Target, a MoaD/ThiS family protein from a Hadesarchaea archaeon: MQITVKLSGGLEKIAGTREIKVTISEGETVDTIFLKLSRRYPRMVESLFDPITGEIAGKYEVLLNGRHLREGLYTKLKNRDELLLTPKEEPPATG

Starting design, a 63-residue minibinder: MSLASLSRRQKRLLKIFMAIMYAYAEEAADKLGLKGKERRRFIKREMKEGEEFFLRKMKKRGF

This is the structural model for those sequences.
């Protein structure tokens, strides 16, 4: 199945493209996308994701078809799903 | 600590970490001008060291 990864907010400049198509097996989860991206775009994935903690860097978010990930990185994907990798707007309640 | 003691999630994180480490190990080998057998041996050593680093970090966090 094919997943479209869209990049914004500077990530597209690091990767050199605004859109990446990723082919994965059926039943795979979002972390498989990061694995595949890390092989080709290691600097982008390192800036976005910390594999030691398993967390997306706090200034970024990942949206699945415009919605938050319900099971984090272990959210299952369907054919033709879209992931948007984007900076968060600065949250007004950080203080 | 061994790889067998990692949880399923930790094993998946390890795969991502090692992919990033491999990319950096290749870059380092290129900067050092390593070729053939010397390059393969260097990368293998870097990957083993990275794996050990990951295991130490999981032990420290996983208590």
């Amino acid at each position: 199945m094919q997943i479209t990864v869209k990049l914004s907010g500077g990530l597209e400049k690091i990767a050199g493209t605004r859109e990446i198509k990723v082919t994965i097996s059926e039943g795979e989860t979002v972390d498989t996308i990061f694995l595949k991206l890390s092989r080709r775009y290691p600097r982008m994935v390192e800036s976005l994701f910390d594999p030691i903690t398993g967390e997306i860097a706090g200034k970024y978010e990942v949206l699945l078809n415009g919605r938050h990930l319900r099971e984090g990185l272990y959210t299952k994907l369907k054919n033709r799903d879209e992931l948007l990798l984007t900076p968060k707007e600065e949250p007004p309640a950080t203080g | 600590m061994s790889l067998a003691s990692l949880s399923r999630r930790q094993k998946r994180l390890l795969k991502i970490f090692m992919a990033i480490m491999y990319a950096y190990a290749e870059e380092a080998a290129d900067k050092l001008g390593l070729k053939g057998k010397e390059r393969r041996r260097f990368i293998k050593r870097e990957m083993k060291e990275g794996e050990e680093f990951f295991l130490r970090k999981m032990k420290k966090r996983g208590f």

The site spans a helical stretch of the target, from Asp31 to Glu46, and a loop carrying Phe49, Pro51 and Ile52. The binder's first helix lies across both and reaches target Tyr74, while its second helix meets target Ile52. All structures and outcomes here are computed predictions, with no laboratory measurement behind them. Each design makes substitutions in the parent, the best binder so far.

## Design 1

Q: What comes of glutamine in place of both Ala19 and Glu27? Ala19 grazes target Leu35, Ser38 and Arg39, and Glu27 forms a salt bridge with target Arg43.

A: Predicted binding is about the same, so the parent stays. Gln19 hydrogen-bonds to target Ser38 and Gln27 to target Arg43, with no apparent net benefit.

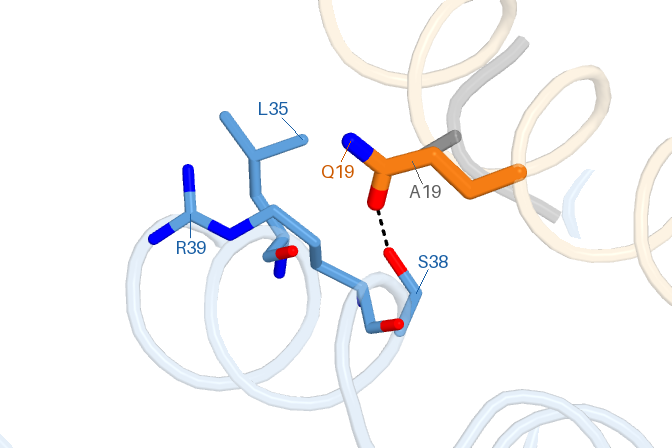
Glutamine (orange) in place of Ala19 (gray), with target Leu35, Ser38 and Arg39 (blue). In every panel, a dashed line is a polar contact in that particular model; the text counts only contacts that most of the models share.

## Design 2

Q: What about methionine in place of Glu27, the salt-bridge partner of target Arg43?

A: Predicted binding is far stronger, and this becomes the parent. Met27 only brushes target Pro42, so contacts do not explain the gain. The salt bridge is evidently dispensable, perhaps because water competes well for exposed charges.

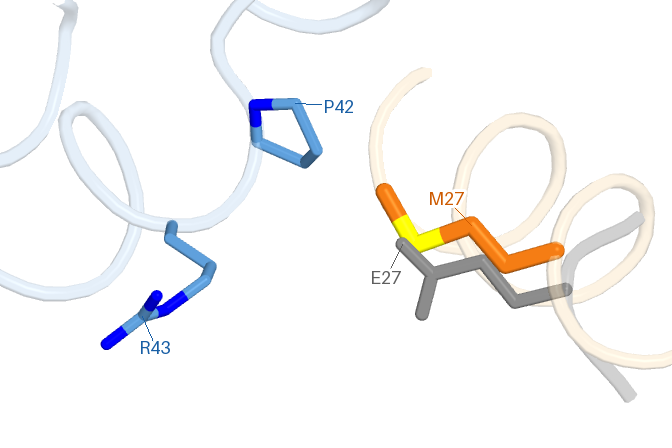
Methionine in place of Glu27, with target Pro42 and Arg43.

## Design 3

Q: Ile20 rests against target Ser38, and Ala28 has no lasting target contact. What follows from methionine in place of Ile20 and glycine in place of Ala28?

A: The pair is expected to help and is carried forward. Met20 reaches target Pro42, Val45, Glu46 and Pro51, binder Ile16 gains target Phe34, and Gly28 stays off the interface. Flexible methionine plausibly fills the space between helix and loop, though neither substitution is tested alone.

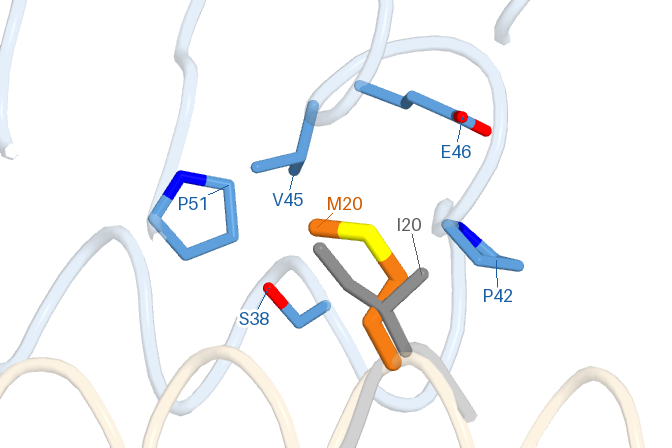
Methionine in place of Ile20, with target Ser38, Pro42, Val45, Glu46 and Pro51.

## Design 4

Q: Binder Glu52 makes no consistent contact with the target. What does alanine in its place do?

A: Predicted binding is essentially unchanged, and the parent stays. Ala52 finds no partner either, which probably explains the indifference.

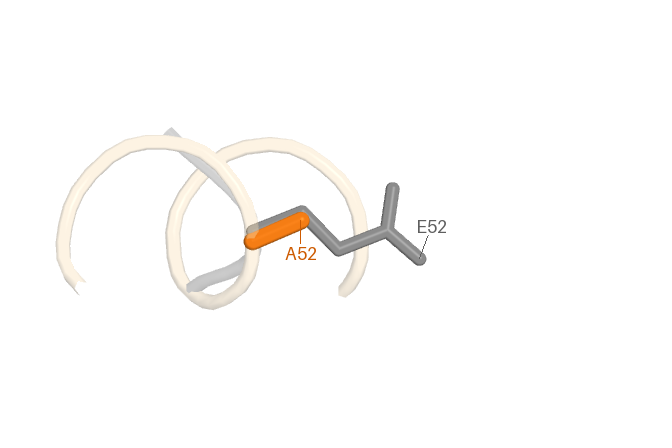
Alanine in place of binder Glu52, with no target residue near enough to draw.

## Design 5

Q: How does the binder fare with arginine in place of Lys15 and tyrosine in place of Lys57? Lys15 skims target Leu35, and Lys57 lies against target Ile52.

A: Predicted binding is far weaker, and the binder cannot be placed reliably. A rigid ring may fit poorly beside the target loop, but either substitution could be responsible.

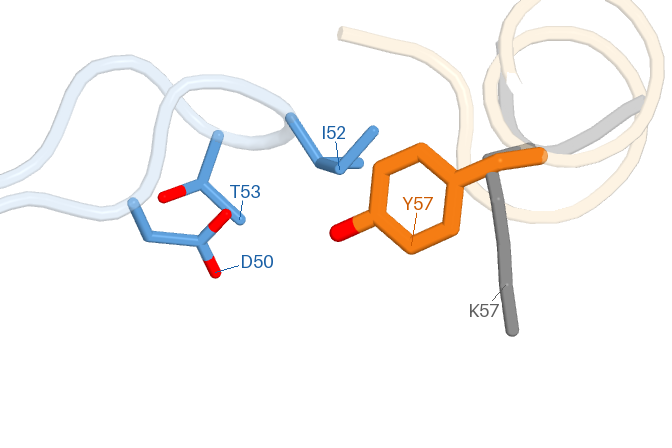
Tyrosine in place of Lys57, overlaid on the parent's pose, with target Asp50, Ile52 and Thr53.

## Design 6

Q: Arg12 hydrogen-bonds to target Thr29, pairs with target Asp31 and leans on target Tyr74, while Lys15 skims target Leu35. What happens with tryptophan in place of Arg12 and methionine in place of Lys15?

A: This is expected to hurt badly. The binder docks differently, with Trp12 bonding to the backbone of target Gly54 and Met15 meeting target Leu35, Leu48, Phe49 and Ile56. Trading two charges for hydrophobic groups may remove what orients the helix.

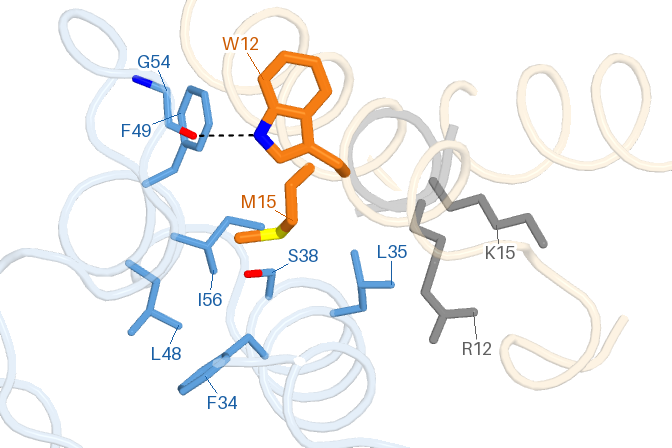
Tryptophan in place of Arg12 and methionine in place of Lys15, with target Leu35, Leu48, Phe49, Gly54 and Ile56.

## Design 7

Q: What is the effect of methionine in place of Phe17, which sits against target Pro51 and Ile52?

A: Predicted binding is weaker. Met17 keeps target Pro51 but loses Ile52, although binder Leu13 picks up target Phe49. A broad ring likely covers this loop better than a slender chain.

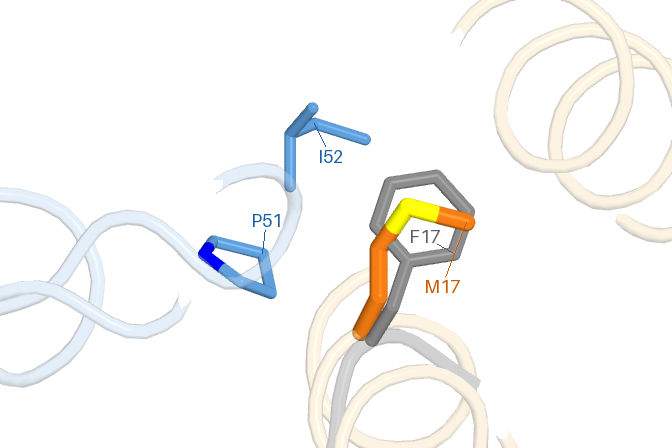
Methionine in place of Phe17, with target Pro51 and Ile52.

## Design 8

Q: What results from phenylalanine in place of Arg9, tryptophan in place of Ala23 and histidine in place of Tyr24? Arg9 contacts target Tyr74, and Ala23 target Arg39 and Pro42. Tyr24 lies along target Pro42 and Arg43 and hydrogen-bonds to target Glu46.

A: Together they are expected to hurt greatly, and no dependable arrangement emerges. Tryptophan may crowd the target helix, though the three effects cannot be separated.

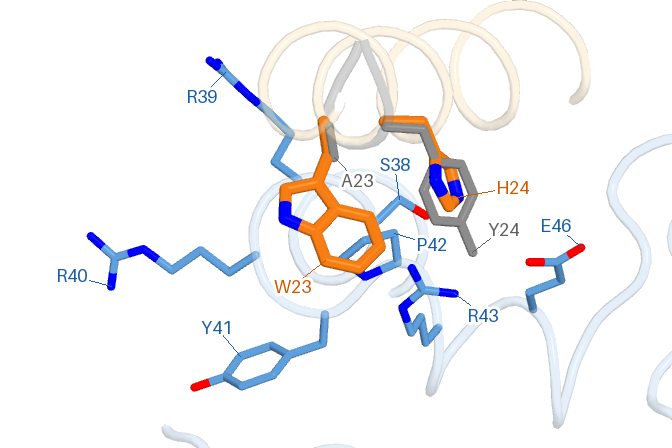
Tryptophan in place of Ala23 and histidine in place of Tyr24, overlaid on the parent's pose, with target Arg39, Pro42, Arg43 and Glu46.

## Design 9

Q: Ala23 touches target Arg39 and Pro42, and Tyr24 target Pro42, Arg43 and Glu46. What about glutamine in place of Ala23 and arginine in place of Tyr24?

A: Predicted binding is much weaker. Arg24 forms a salt bridge with target Glu46 but lacks the ring's packing, and Gln23 retains only target Pro42. Binder Arg12 also loses target Thr29, and Met27 loses target Pro42. The new charge pair seems a poor exchange for a close fit.

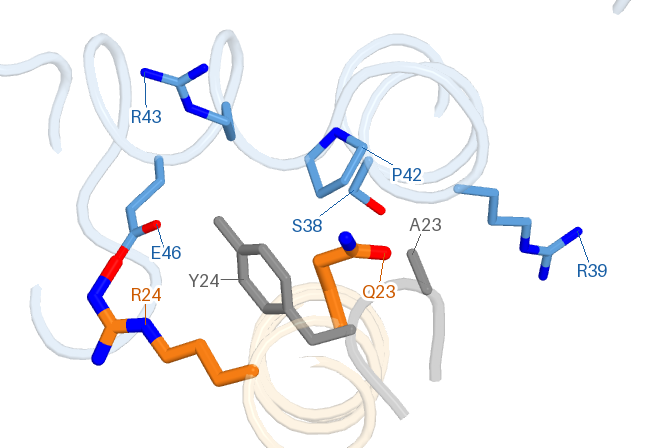
Glutamine in place of Ala23 and arginine in place of Tyr24, with target Arg39, Pro42, Arg43 and Glu46.

## Design 10

Q: What does asparagine do in place of Arg12, which engages target Thr29, Asp31 and Tyr74?

A: It is expected to hurt severely. Asn12 manages only a hydrogen bond to target Asp31, suggesting that this spot needs arginine's reach and positive charge.

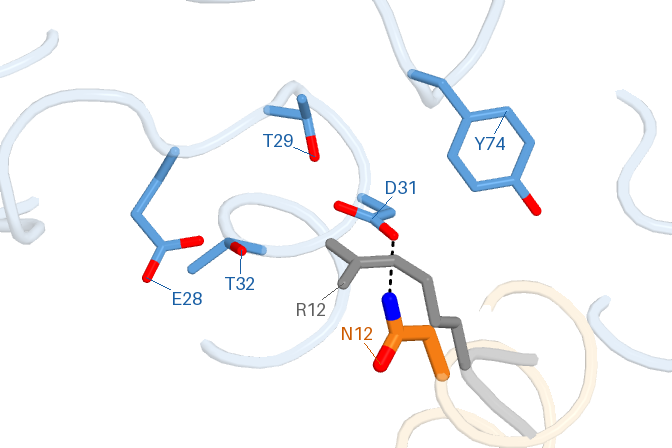
Asparagine in place of Arg12, with target Thr29, Asp31 and Tyr74.

## Design 11

Q: Leu13 nestles against target Pro51 and Gly54, and Lys15 grazes target Leu35. How do tyrosine in place of Leu13 and glutamate in place of Lys15 fare?

A: Predicted binding is far weaker. Tyr13 meets target Ile56 and Leu73 instead, Glu15 has no stable partner, and binder Phe17 loses target Ile52. The larger ring may disturb the fit on the loop, though the charge reversal could also contribute.

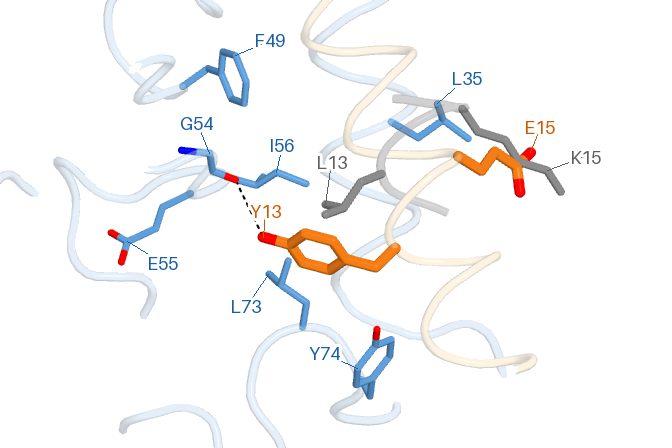
Tyrosine in place of Leu13 and glutamate in place of Lys15, with target Leu35, Gly54, Ile56 and Leu73.

## Design 12

Q: What happens with isoleucine in place of Ala23, whose methyl group meets target Arg39 and Pro42?

A: This alone makes predicted binding much weaker, leaving the binder's placement uncertain. The helices probably approach too closely here to admit a branched side chain, which also fits the designs carrying tryptophan and glutamine at this position.

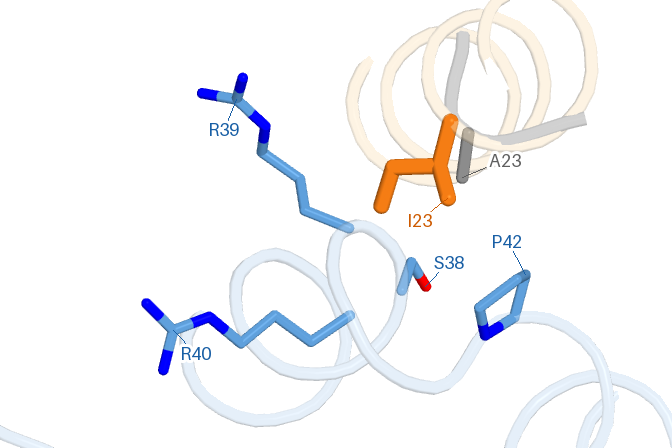
Isoleucine in place of Ala23, overlaid on the parent's pose, with target Ser38, Arg39 and Pro42.

## Design 13

Q: Ala19 lightly contacts target Leu35, Ser38 and Arg39, and Arg61 hydrogen-bonds to the backbone of target Ile52. What comes of serine in place of Ala19 and leucine in place of Arg61?

A: The pair is expected to hurt. Ser19 bonds to target Ser38, while Leu61 scarcely reaches target Ile52. The cost could lie in the lost backbone bond or in serine's lower helix propensity.

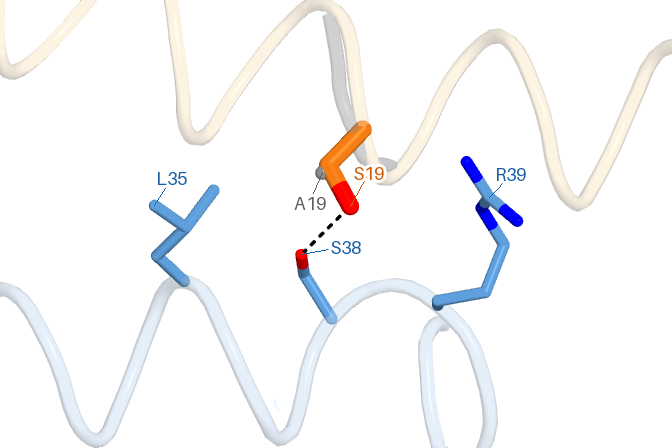
Serine in place of Ala19, with target Leu35, Ser38 and Arg39.

## Design 14

Q: What about leucine in place of Ile16 and valine in place of Lys57? Ile16 sits among target Asp31, Phe34, Leu35 and Phe49, and Lys57 flanks target Ile52.

A: Predicted binding is weaker, and the binder shifts. Leu16 trades target Phe49 for Ile56, Val57 loses touch with the target, and binder Leu13 and Phe17 give up loop contacts. Binder Lys15 also nears the like charge of target Arg39. Side-chain shape seems to matter at one or both positions.

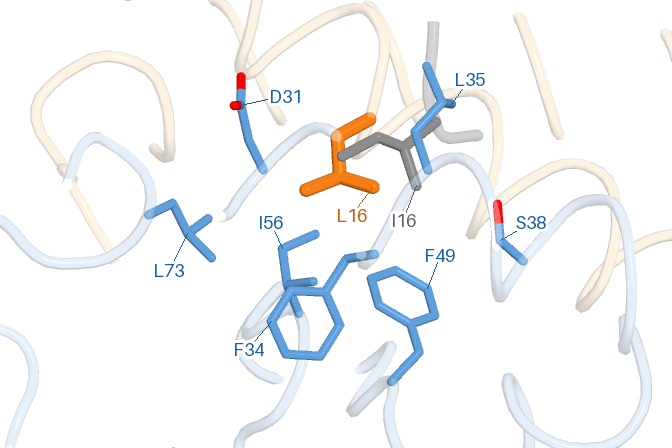
Leucine in place of Ile16, with target Asp31, Phe34, Leu35, Phe49 and Ile56.

## Design 15

Q: Tyr24 covers target Pro42 and Arg43 and bonds to target Glu46, while Phe54 touches target Ile52. What follows from phenylalanine in place of Tyr24 and methionine in place of Phe54?

A: Predicted binding is far weaker, with no trustworthy model of the complex. Losing the hydroxyl that reaches target Glu46, the ring beside target Ile52, or both may be the cause.

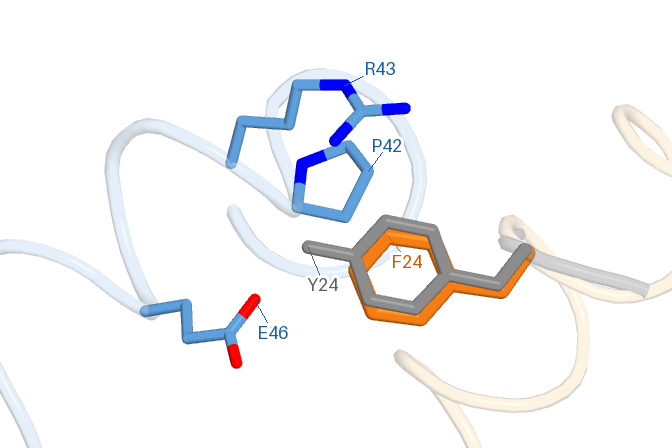
Phenylalanine in place of Tyr24, overlaid on the parent's pose, with target Pro42, Arg43 and Glu46.

## Design 16

Q: How do glycine in place of Ala23 and glutamine in place of Met58 fare? Ala23 abuts target Arg39 and Pro42, and Met58 target Ile52.

A: They are expected to help, and this design replaces Design 3 as the parent. Gly23 only brushes alanine's partners, and Gln58 hydrogen-bonds to the backbone of target Ile52. Either relief of crowding or the new bond could account for the gain.

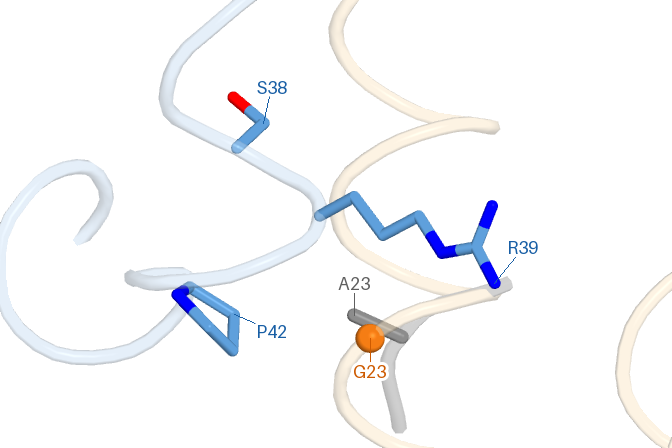
Glycine in place of Ala23, with target Ser38, Arg39 and Pro42.

## Design 17

Q: What results from tyrosine in place of Phe53, leucine in place of Arg61 and glutamine in place of Phe63? Phe53 grazes target Ile52, Arg61 bonds to that residue's backbone, and Phe63 has no regular target partner.

A: Predicted binding is stronger, and all three are kept. Leu61 settles against target Ile52, Tyr53 still grazes it, and Gln63 remains free. Binder Arg9 moves from target Tyr74 to a backbone hydrogen bond with target Thr53, while Arg12 rests against that tyrosine. A closer fit around the loop may help, but Leu61 also appears in the less favorable Design 13 and cannot be credited alone.

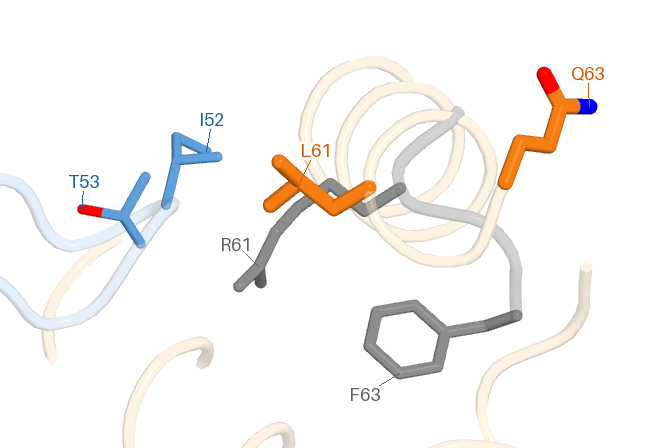
Leucine in place of Arg61 and glutamine in place of Phe63, with target Ile52 and Thr53.

## What the predictions favor

Design 17 is the best overall, with far stronger predicted binding than the start: MSLASLSRRQKRLLKIFMAMMYGYAEMGADKLGLKGKERRRFIKREMKEGEEYFLRKQKKLGQ

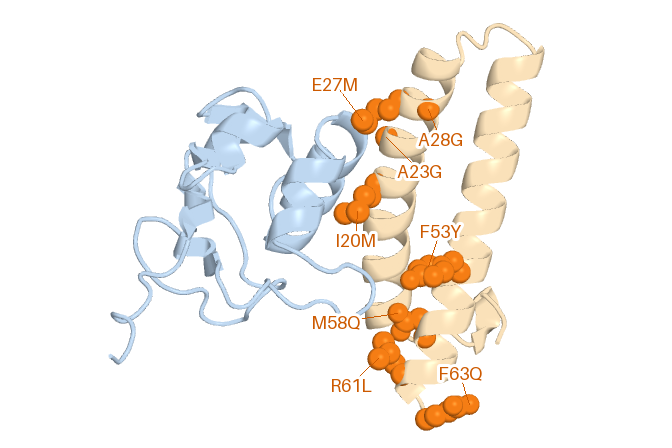
The final complex, with the target pale blue, the binder pale orange and side chains that differ from the start as orange spheres.

On the binder's first helix, the predictions favor long, positive Arg12 at target Asp31, branched Ile16 against target Phe34, Leu35 and Phe49, and Leu13 and aromatic Phe17 on the target loop. Further along, they favor flexible Met20 beside target Val45, glycine or alanine at 23, Tyr24 reaching target Glu46, and methionine over glutamate at 27. Binder Tyr22 and Glu26, never varied, engage target Arg39.

On the second helix, they favor surrounding target Ile52 with the hydrocarbon parts of Phe54, Lys57 and Leu61, while Gln58 bonds to its backbone.

They disfavor bulk at binder position 23, replacing Arg12 or Tyr24, and loosening the hold on target Pro51 and Ile52. An added hydrogen bond or salt bridge is no guarantee of a predicted gain. The interface evidence is cleanest at positions 12, 17, 23 and 27, where substitutions are tested singly.